The target was an acyl-homoserine-lactone synthase from Betaproteobacteria, an enzyme that makes quorum-sensing signals. Its site combined a largely hydrophobic cleft, exposed backbone and a helix bearing arginines.

Target sequence: MHCVAGRREELPPHLMEAVGRYRHKVFVSHLGWSLRSSGEVEADEFDGPDAVYVSSQDKHGHVNGVARLLPTTVPYLLEKVFPSLWGGLELPRSAEVWELSRFAAVDFDTCASLANQASASHAASLFQQVVRIAAEHGARTLITVSPVGMERLLRVNGFRAIRAGVPAQQGGCSVVALSIPLSEYMEVWQ

Starting binder sequence: SDEELLEFIERFDKFIKAFMNGDDTSDEEFYEEMKELMKYMKEMGDNEDLQEVVLKQPILEWRIF

Backbone model:
């Protein structure tokens, strides 16, 4: 898998634009959320200078996977948009706890690839790269907000996802906050 | 056939609801159903009506907000 990772200032401007367009296709066109967009580009207030972006590309350089990593030392999505999903008294605020958001691994370039992109191998490979990159930036735990089905996909692919609160209805689906400890996976992958 | 397409749409809608809201199947059963639906989409990948139905629904595989 070919992945590019870095903060906005470290990435080519054309790649950042491509990430925004891909996010628009996945999250605006398919989720129906009222998200800020300008034309066919999706971005929100959490796309600040501290965010680390991971993207995968096909052999033609087209983005076919994205992820955003944000340290909980700055404002983050769960904290500002979904705080009620957190079951504890204190939301994380640590350089060792990072939020994973805007994760998707859909390839829109061919009809036959819908089934291939939906296969576990591409999405799981991207998630493994995301975990490695987050650990390189000091993360020991990832937190997420996702549909409850994502918890099941993580478990069948060997990741320990722990519910960090009770699922709740948001925008026509049941979403849950998850905590994903990273330390045991780092030693296995070395 | 039209009957096969309608059956796929019903199974796909059921899977979308299970992904979005949960159900009582095992994780392995859930994953195997996802793979079966993806096989059908691959076989019918040139069908514009199928692409419209699938792309208008929340795409569930490995998505984090």
């Amino acid at each position: 898998m070919h992945c590019v990772a870095g903060r906005r200032e470290e990435l080519p401007p054309h790649l950042m634009e491509a990430v925004g367009r891909y996010r628009h296709k996945v999250f605006v066109s398919h989720l129906g959320w009222s998200l800020r967009s300008s034309g066919e580009v999706e971005a929100d207030e959490f796309d600040g200078p501290d965010a680390v972006y991971v993207s995968s590309q096909d052999k033609h350089g087209h983005v076919n996977g994205v992820a955003r990593l944000l340290p909980t030392t700055v404002p983050y999505l769960l904290e500002k948009v979904f705080p009620s999903l957190w079951g504890g008294l204190e939301l994380p605020r640590s350089a060792e706890v990072w939020e994973l958001s805007r994760f998707a691994a859909v390839d829109f370039d061919t009809c036959a690839s819908l089934a291939n992109q939906a296969s576990a191998s591409h999405a799981a490979s991207l998630f493994q790269q995301v975990v490695r990159i987050a650990a390189e930036h000091g993360a020991r735990t990832l937190i997420t907000v996702s549909p409850v089905g994502m918890e099941r996909l993580l478990r069948v692919n060997g990741f320990r996802a722990i519910r960090a609160g009770v699922p709740a209805q948001q925008g026509g689906c049941s979403v849950v906050a998850l905590s994903i400890p990273l330390s045991e996976y780092m030693e296995v992958w070395q | 056939s039209d009957e096969e397409l309608l059956e796929f749409i019903e199974r796909f809608d059921k899977f979308i609801k299970a992904f979005m809201n949960g159900d009582d199947t095992s994780d392995e059963e859930f994953y195997e159903e996802m793979k079966e639906l993806m096989k059908y989409m691959k076989e019918m990948g040139d069908n514009e009506d199928l692409q419209e139905v699938v792309l208008k629904q929340p795409i569930l595989e490995w998505r984090i907000f």

The binder had three helices and a short tail, 65 residues in all. Higher residue numbers belong to the target, and lower ones to the binder unless stated otherwise. All structures and outcomes came from computational prediction, not from an assay.

The first mutant combined F19E, T25I and D27N. Phe19 had rested on Pro147, Gly149, Met150 and Leu153, Thr25 had hydrogen-bonded to Arg152, and Asp27 had formed salt bridges with Arg152 and Arg155. The edits were predicted to make a looser binder than the starting design. No reliable pose emerged, but charging a hydrophobic contact and neutralizing an acid were both plausible costs.

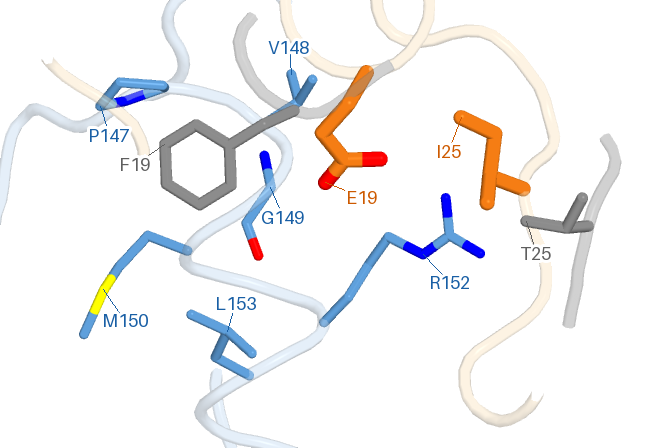
F19E and T25I are overlaid on the earlier pose near Pro147, Arg152 and Leu153, with old side chains gray, new ones orange and target residues blue. Only one of the repeated predictions is pictured each time, with dashes for its possible hydrogen bonds; the description keeps to bonds found in a majority of the models.

F30W, P58Q and I59L were also made on the starting design. Phe30 had lain against Arg152 and Leu153, Pro58 had grazed the target's His30 and Leu31, and Ile59 had lacked a steady partner. Predicted affinity improved greatly, and this mutant became the running best. In a shifted pose, Trp30 met Arg152 and Val156, Gln58 touched Val106 and hydrogen-bonded to the Asp107 backbone, and Leu59 reached the target's His30, Leu31 and Val106. Closer engagement of the third helix probably helped, although no edit was isolated.

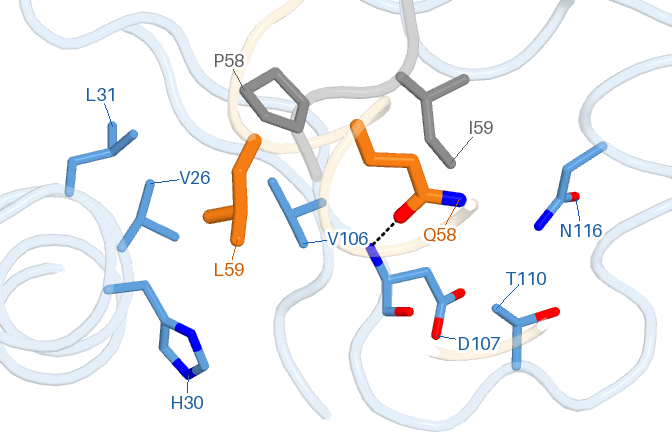
P58Q and I59L are shown near the target's His30, Leu31, Val106 and Asp107, with the old binder overlaid on the new pose.

The next mutant carried F19A, R63P and I64E. Phe19 had touched Leu153, and Arg63 the target's Leu31 and Pro147. Ile64 had nestled among Leu100, Phe103, Thr144 and Met150, pairing its backbone with Arg102 and Phe103. The modelled grip was far looser than before, with no dependable pose. Glutamate would be costly to bury, and proline may have distorted the neighboring backbone pairing.

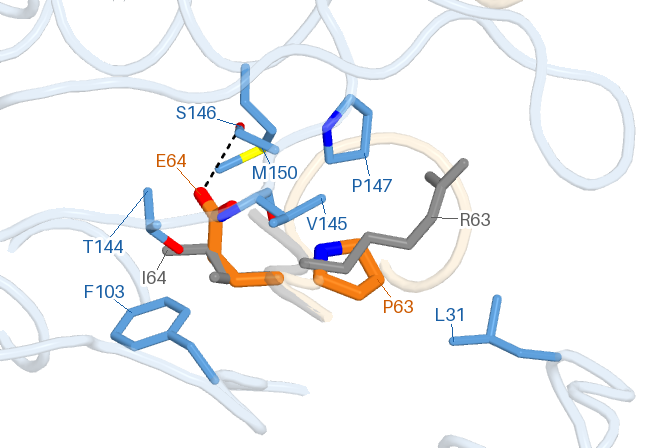
I64E and R63P appear beside the target's Leu31, Phe103, Thr144 and Pro147.

D23G, D27L and Q58H replaced two acids paired with Arg152 and the glutamine that met Val106 and Asp107. For predicted binding, the combination was highly detrimental. Gly23 made a backbone hydrogen bond to Arg152, Leu27 leaned on Val156, and His58 turned to Gln117 and Ala118. These contacts apparently could not repay the lost salt bridges.

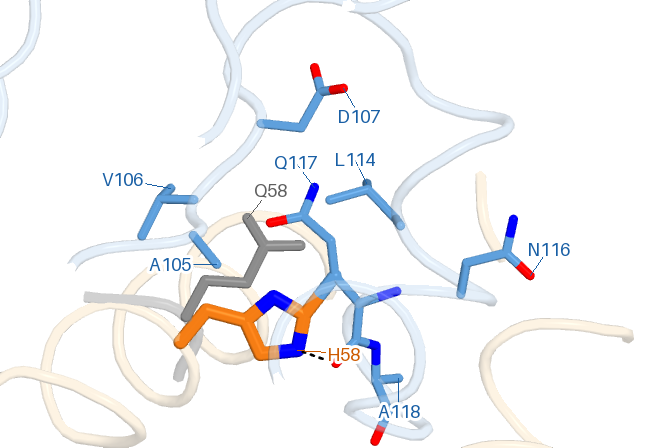
Q58H is shown with Val106, Asp107, Gln117 and Ala118.

W30F, V54A and Q57M changed the tryptophan lying on Arg152 and Val156 and two residues without steady target contacts. This mutant was a much weaker predicted hit than the running best. Phe30 kept the same partners, Ala54 brushed Cys111 and Leu114, and Met57 found none, while Met20 lost its backbone bonds to Val148 and Gly149. The larger ring may have seated the binder better, but the contacts did not clearly explain so large a loss.

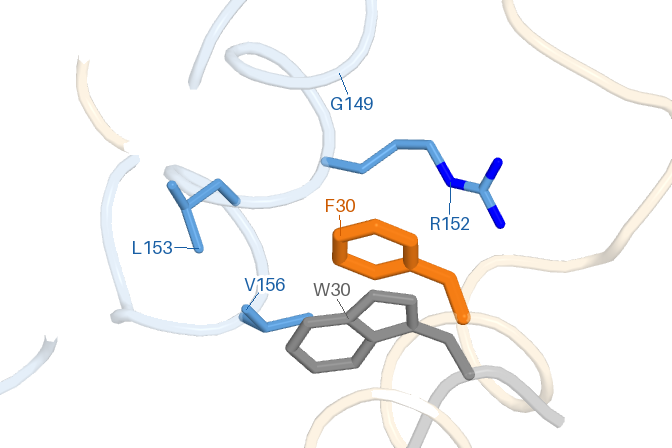
W30F is shown against Arg152, Leu153 and Val156.

D27Q, Q58T and F65Y came next. Asp27 had paired with both arginines, Gln58 had bonded to Asp107, and Phe65 had sat among the target's Trp33, Phe82, Val145, Ser146, Pro147 and Val175. With these edits, computed binding appeared diminished. Tyr65 kept most of those neighbors and added Gln170, whereas Gln27 touched only Val156 and Thr58 only Val106. The missing salt bridges and hydrogen bond offered a likely explanation.

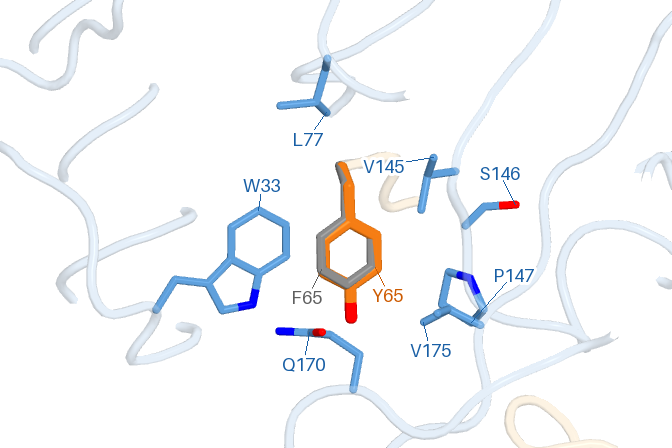
F65Y appears among the target's Trp33, Val145, Gln170 and Val175.

In M38Y, K42F and W62R, the first two positions had lacked steady contacts, while Trp62 had been enclosed by Phe103, Ala123, Ala124, Phe127, Met150, Leu153, Leu154 and Asn157. The edits were predicted to make a far looser binder, which could not be placed with confidence. Arginine probably suited this mostly nonpolar pocket poorly.

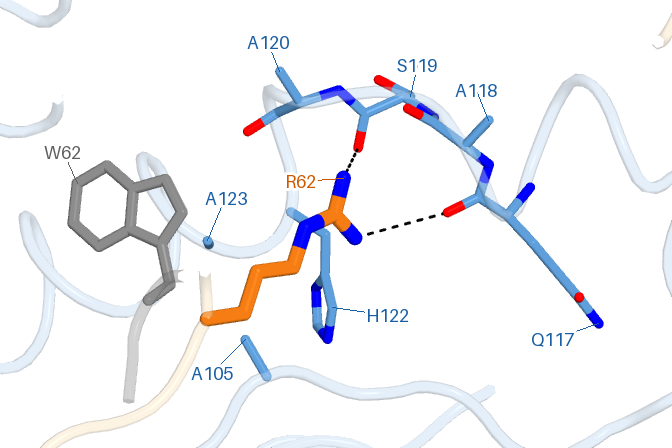
W62R is shown near Ala105, Ala118, Ala120 and Ala123.

D27G, R63E and I64K altered the acid facing Arg152 and Arg155, the arginine beside Pro147, and the isoleucine against Leu100 and Phe103. Expected affinity declined sharply, and the pose was uncertain. Lysine, like glutamate earlier, would have put a charge in the hydrophobic surroundings of position 64, though the other edits may have shared the blame.

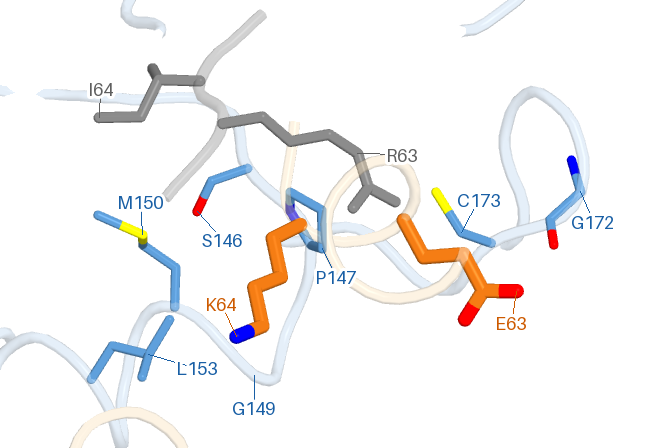
I64K and R63E are overlaid on the earlier pose near Pro147, Met150 and Leu153.

Another mutant joined S26T, W30F and R63L. The Ser26 backbone had bonded to Arg152, Trp30 had covered Arg152 and Val156, and Arg63 had touched the target's Leu31 and Pro147. Its predicted grip was looser than before. Thr26 preserved the bond and Leu63 met the target's Phe27 and Leu31, but Phe30 no longer reached Val156. A second setback involving W30F suggested, without proving, a preference for tryptophan.

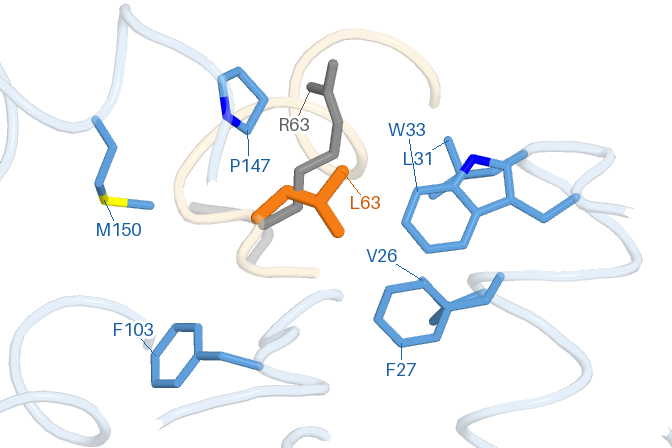
R63L is shown with the target's Phe27, Leu31, Trp33 and Pro147.

F19I, G22Q and D27G replaced the ring on Leu153, a glycine just within reach of Val148, and the acid bridging both arginines. For modelled binding, the set was strongly detrimental. Without a trustworthy pose the cause remained open, although glycine at 27 removed a charge and might have destabilized the start of the second helix.

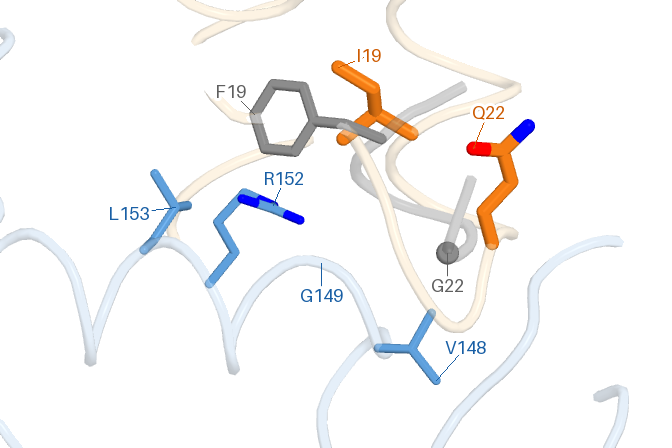
F19I and G22Q appear beside Val148, Gly149, Arg152 and Leu153.

Y31R, I64V and F65R changed a tyrosine resting on Val156 and the two tail residues lodged against Phe103 and Val145. The result was a far weaker computed hit than the running best. The tail's backbone hydrogen bonds survived, but Val64 lost Met150, Arg65 lost Ser146, Pro147 and Val175, and Arg31 scarcely reached Val156. Backbone pairing seemed insufficient without well-fitting side chains.

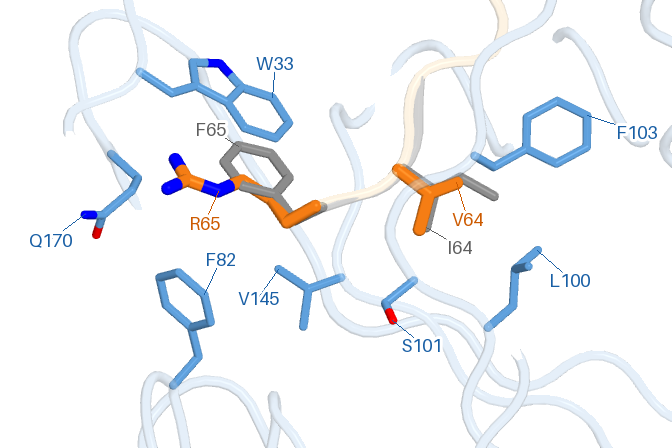
I64V and F65R are shown among the target's Trp33, Phe82, Leu100, Phe103 and Val145.

D23W, S26W and R63E followed. Asp23 had held Arg152 by charge and Ser26 through its backbone, while Arg63 had lain on the target's Leu31 and Pro147. With these edits, predicted binding appeared greatly diminished, and no pose was secure. Two bulky rings may have crowded the loop at Arg152, and glutamate was probably a poor match for the nonpolar neighbors of position 63.

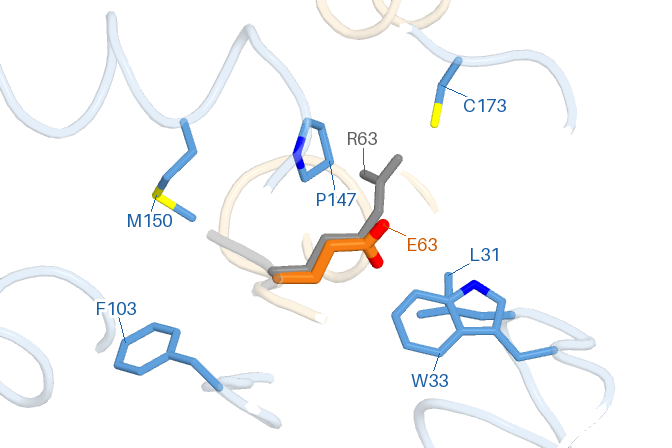
R63E is shown near the target's Leu31, Trp33 and Pro147.

M20I, D23P and D27K replaced both arginine-bound acids and Met20, which had touched Pro147, Gly149 and Leu153 and made backbone bonds to Val148 and Gly149. The edits were expected to make a much looser binder. No convincing pose was found; the loss of both acids, with lysine brought toward the arginines, plausibly turned attraction into repulsion.

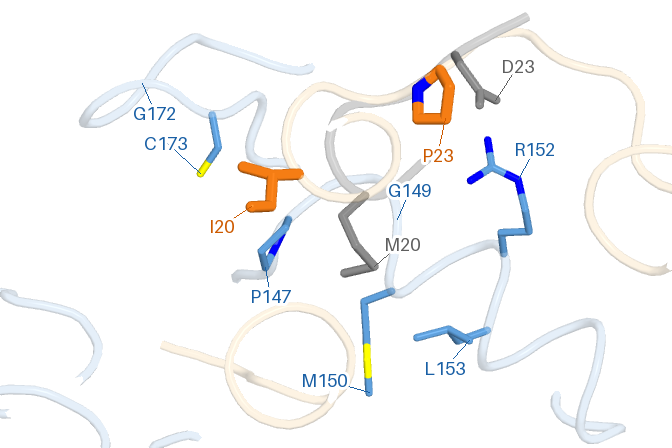
M20I and D23P appear with Pro147, Gly149, Arg152 and Leu153.

K42I, W62V and F65M changed a lysine without a steady partner, the tryptophan beside Phe127 and Met150, and the phenylalanine beside Phe82 and Val175. Computed affinity declined steeply, leaving the pose unresolved. Both tail replacements were hydrophobic, which suggested that size and shape mattered as well.

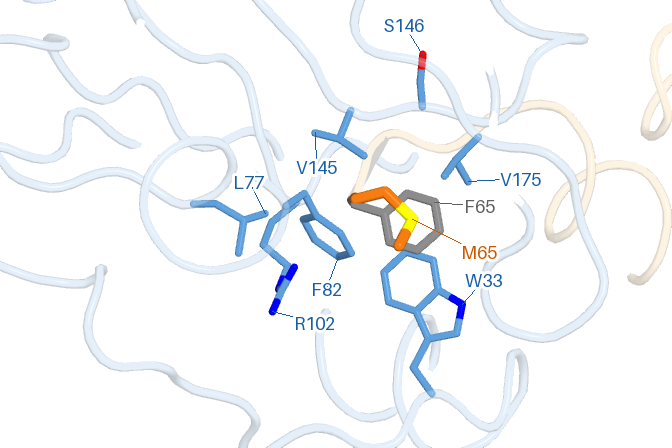
F65M is shown among the target's Trp33, Phe82, Val145 and Val175.

M41I, Q57M and R63L altered two residues with no lasting target contact and the arginine on the target's Leu31 and Pro147. The predicted grip was tighter than before, and this mutant became the running best. Ile41 met Leu114 and Ala115, Met57 met Ala118, and Leu63 settled among the target's Phe27, Leu31, Trp33 and Pro147. Broader hydrophobic contact was the likely benefit. Q57M and R63L had each appeared in a losing mutant alongside W30F, so their value may have been masked there or depended on context, or M41I may have supplied the gain.

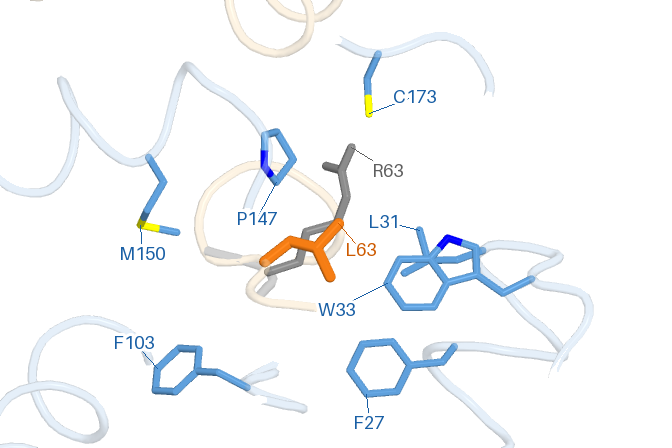
R63L appears among the target's Phe27, Leu31, Trp33 and Pro147.

M38I, E61L and W62G were made on that design. Met38 had come to rest on Ala118 and Ser119, Glu61 had skimmed Met150 and Leu153, and Trp62 had still filled its pocket. For predicted binding, the edits were severely detrimental. Leu61 gained Ala120 and Leu153, but Ile38 and Gly62 made only glancing contacts. The added packing apparently could not offset a vacated tryptophan pocket.

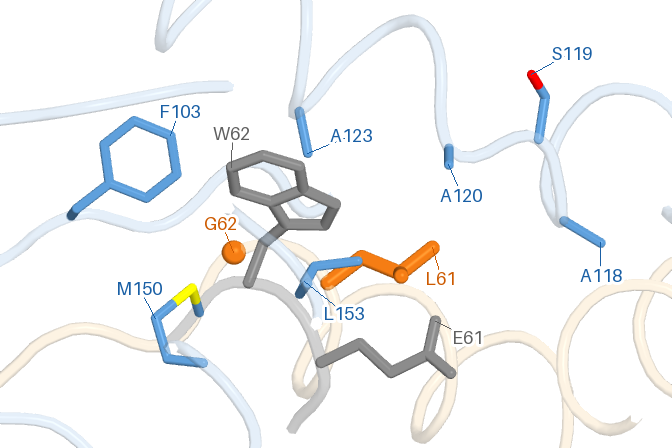
W62G and E61L are shown near Phe103, Ala120, Met150 and Leu153.

N21F, L50F and L55I were tried together. Asn21 had touched Cys173 and hydrogen-bonded to the Ser174 backbone, Leu50 had grazed Leu114, and Leu55 had rested on Phe108. This mutant was a much weaker predicted hit than the running best. Phe21 lay against Gln169, Gly172 and Cys173 without the hydrogen bond, Phe50 found no steady partner, and Ile55 moved to Cys111. The lost bond may have contributed, as may the withdrawal of Trp30 from Val156 and of Met38 from Ala118 and Ser119.

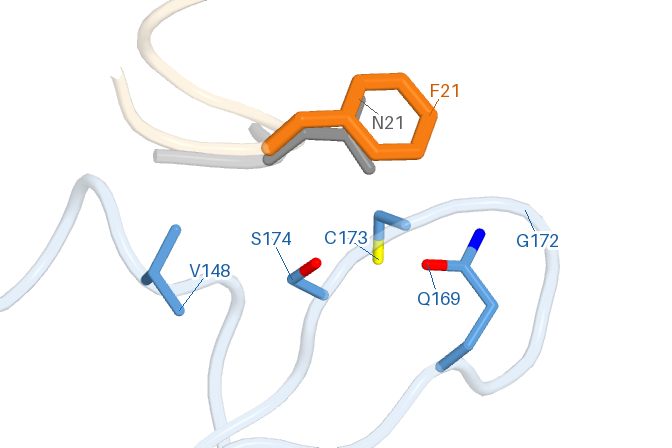
N21F is shown beside Gln169, Gly172, Cys173 and Ser174.

The best design overall carried F30W, P58Q and I59L together with M41I, Q57M and R63L, and was predicted to bind far better than the start.

Final binder sequence: SDEELLEFIERFDKFIKAFMNGDDTSDEEWYEEMKELMKYIKEMGDNEDLQEVVLKMQLLEWLIF

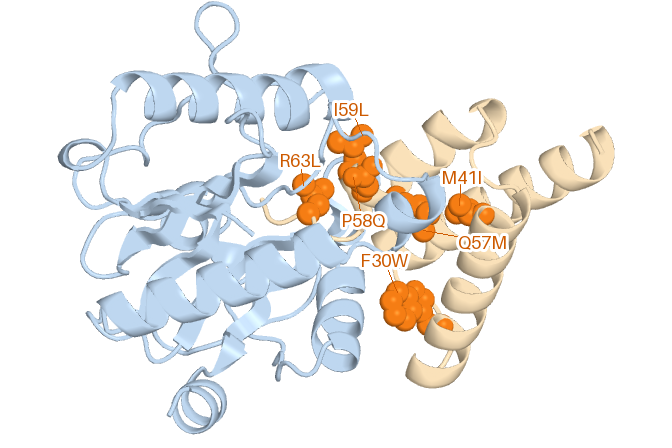
The final complex is shown with the target pale blue, the binder pale orange and the side chains that differ from the start as orange spheres.

The predictions favored a hydrophobic tail: tryptophan at 62 in the pocket by Phe127, leucine at 63 against the target's Phe27 and Leu31, and isoleucine at 64 and phenylalanine at 65, their backbones paired with Arg102, Phe103 and Val145. At the arginine-bearing helix they favored acids at 23 and 27, supported by Phe19 and Trp30, with Asn21 bonding to Ser174 nearby. Nonpolar residues at 41, 57 and 59 and a hydrogen-bonding glutamine at 58 widened the interface. Because edits always came in groups, these preferences remained inferences. The changes to avoid, on this evidence, were shrinking or charging the side chains at 62, 64 and 65, and removing the acids that faced Arg152 and Arg155.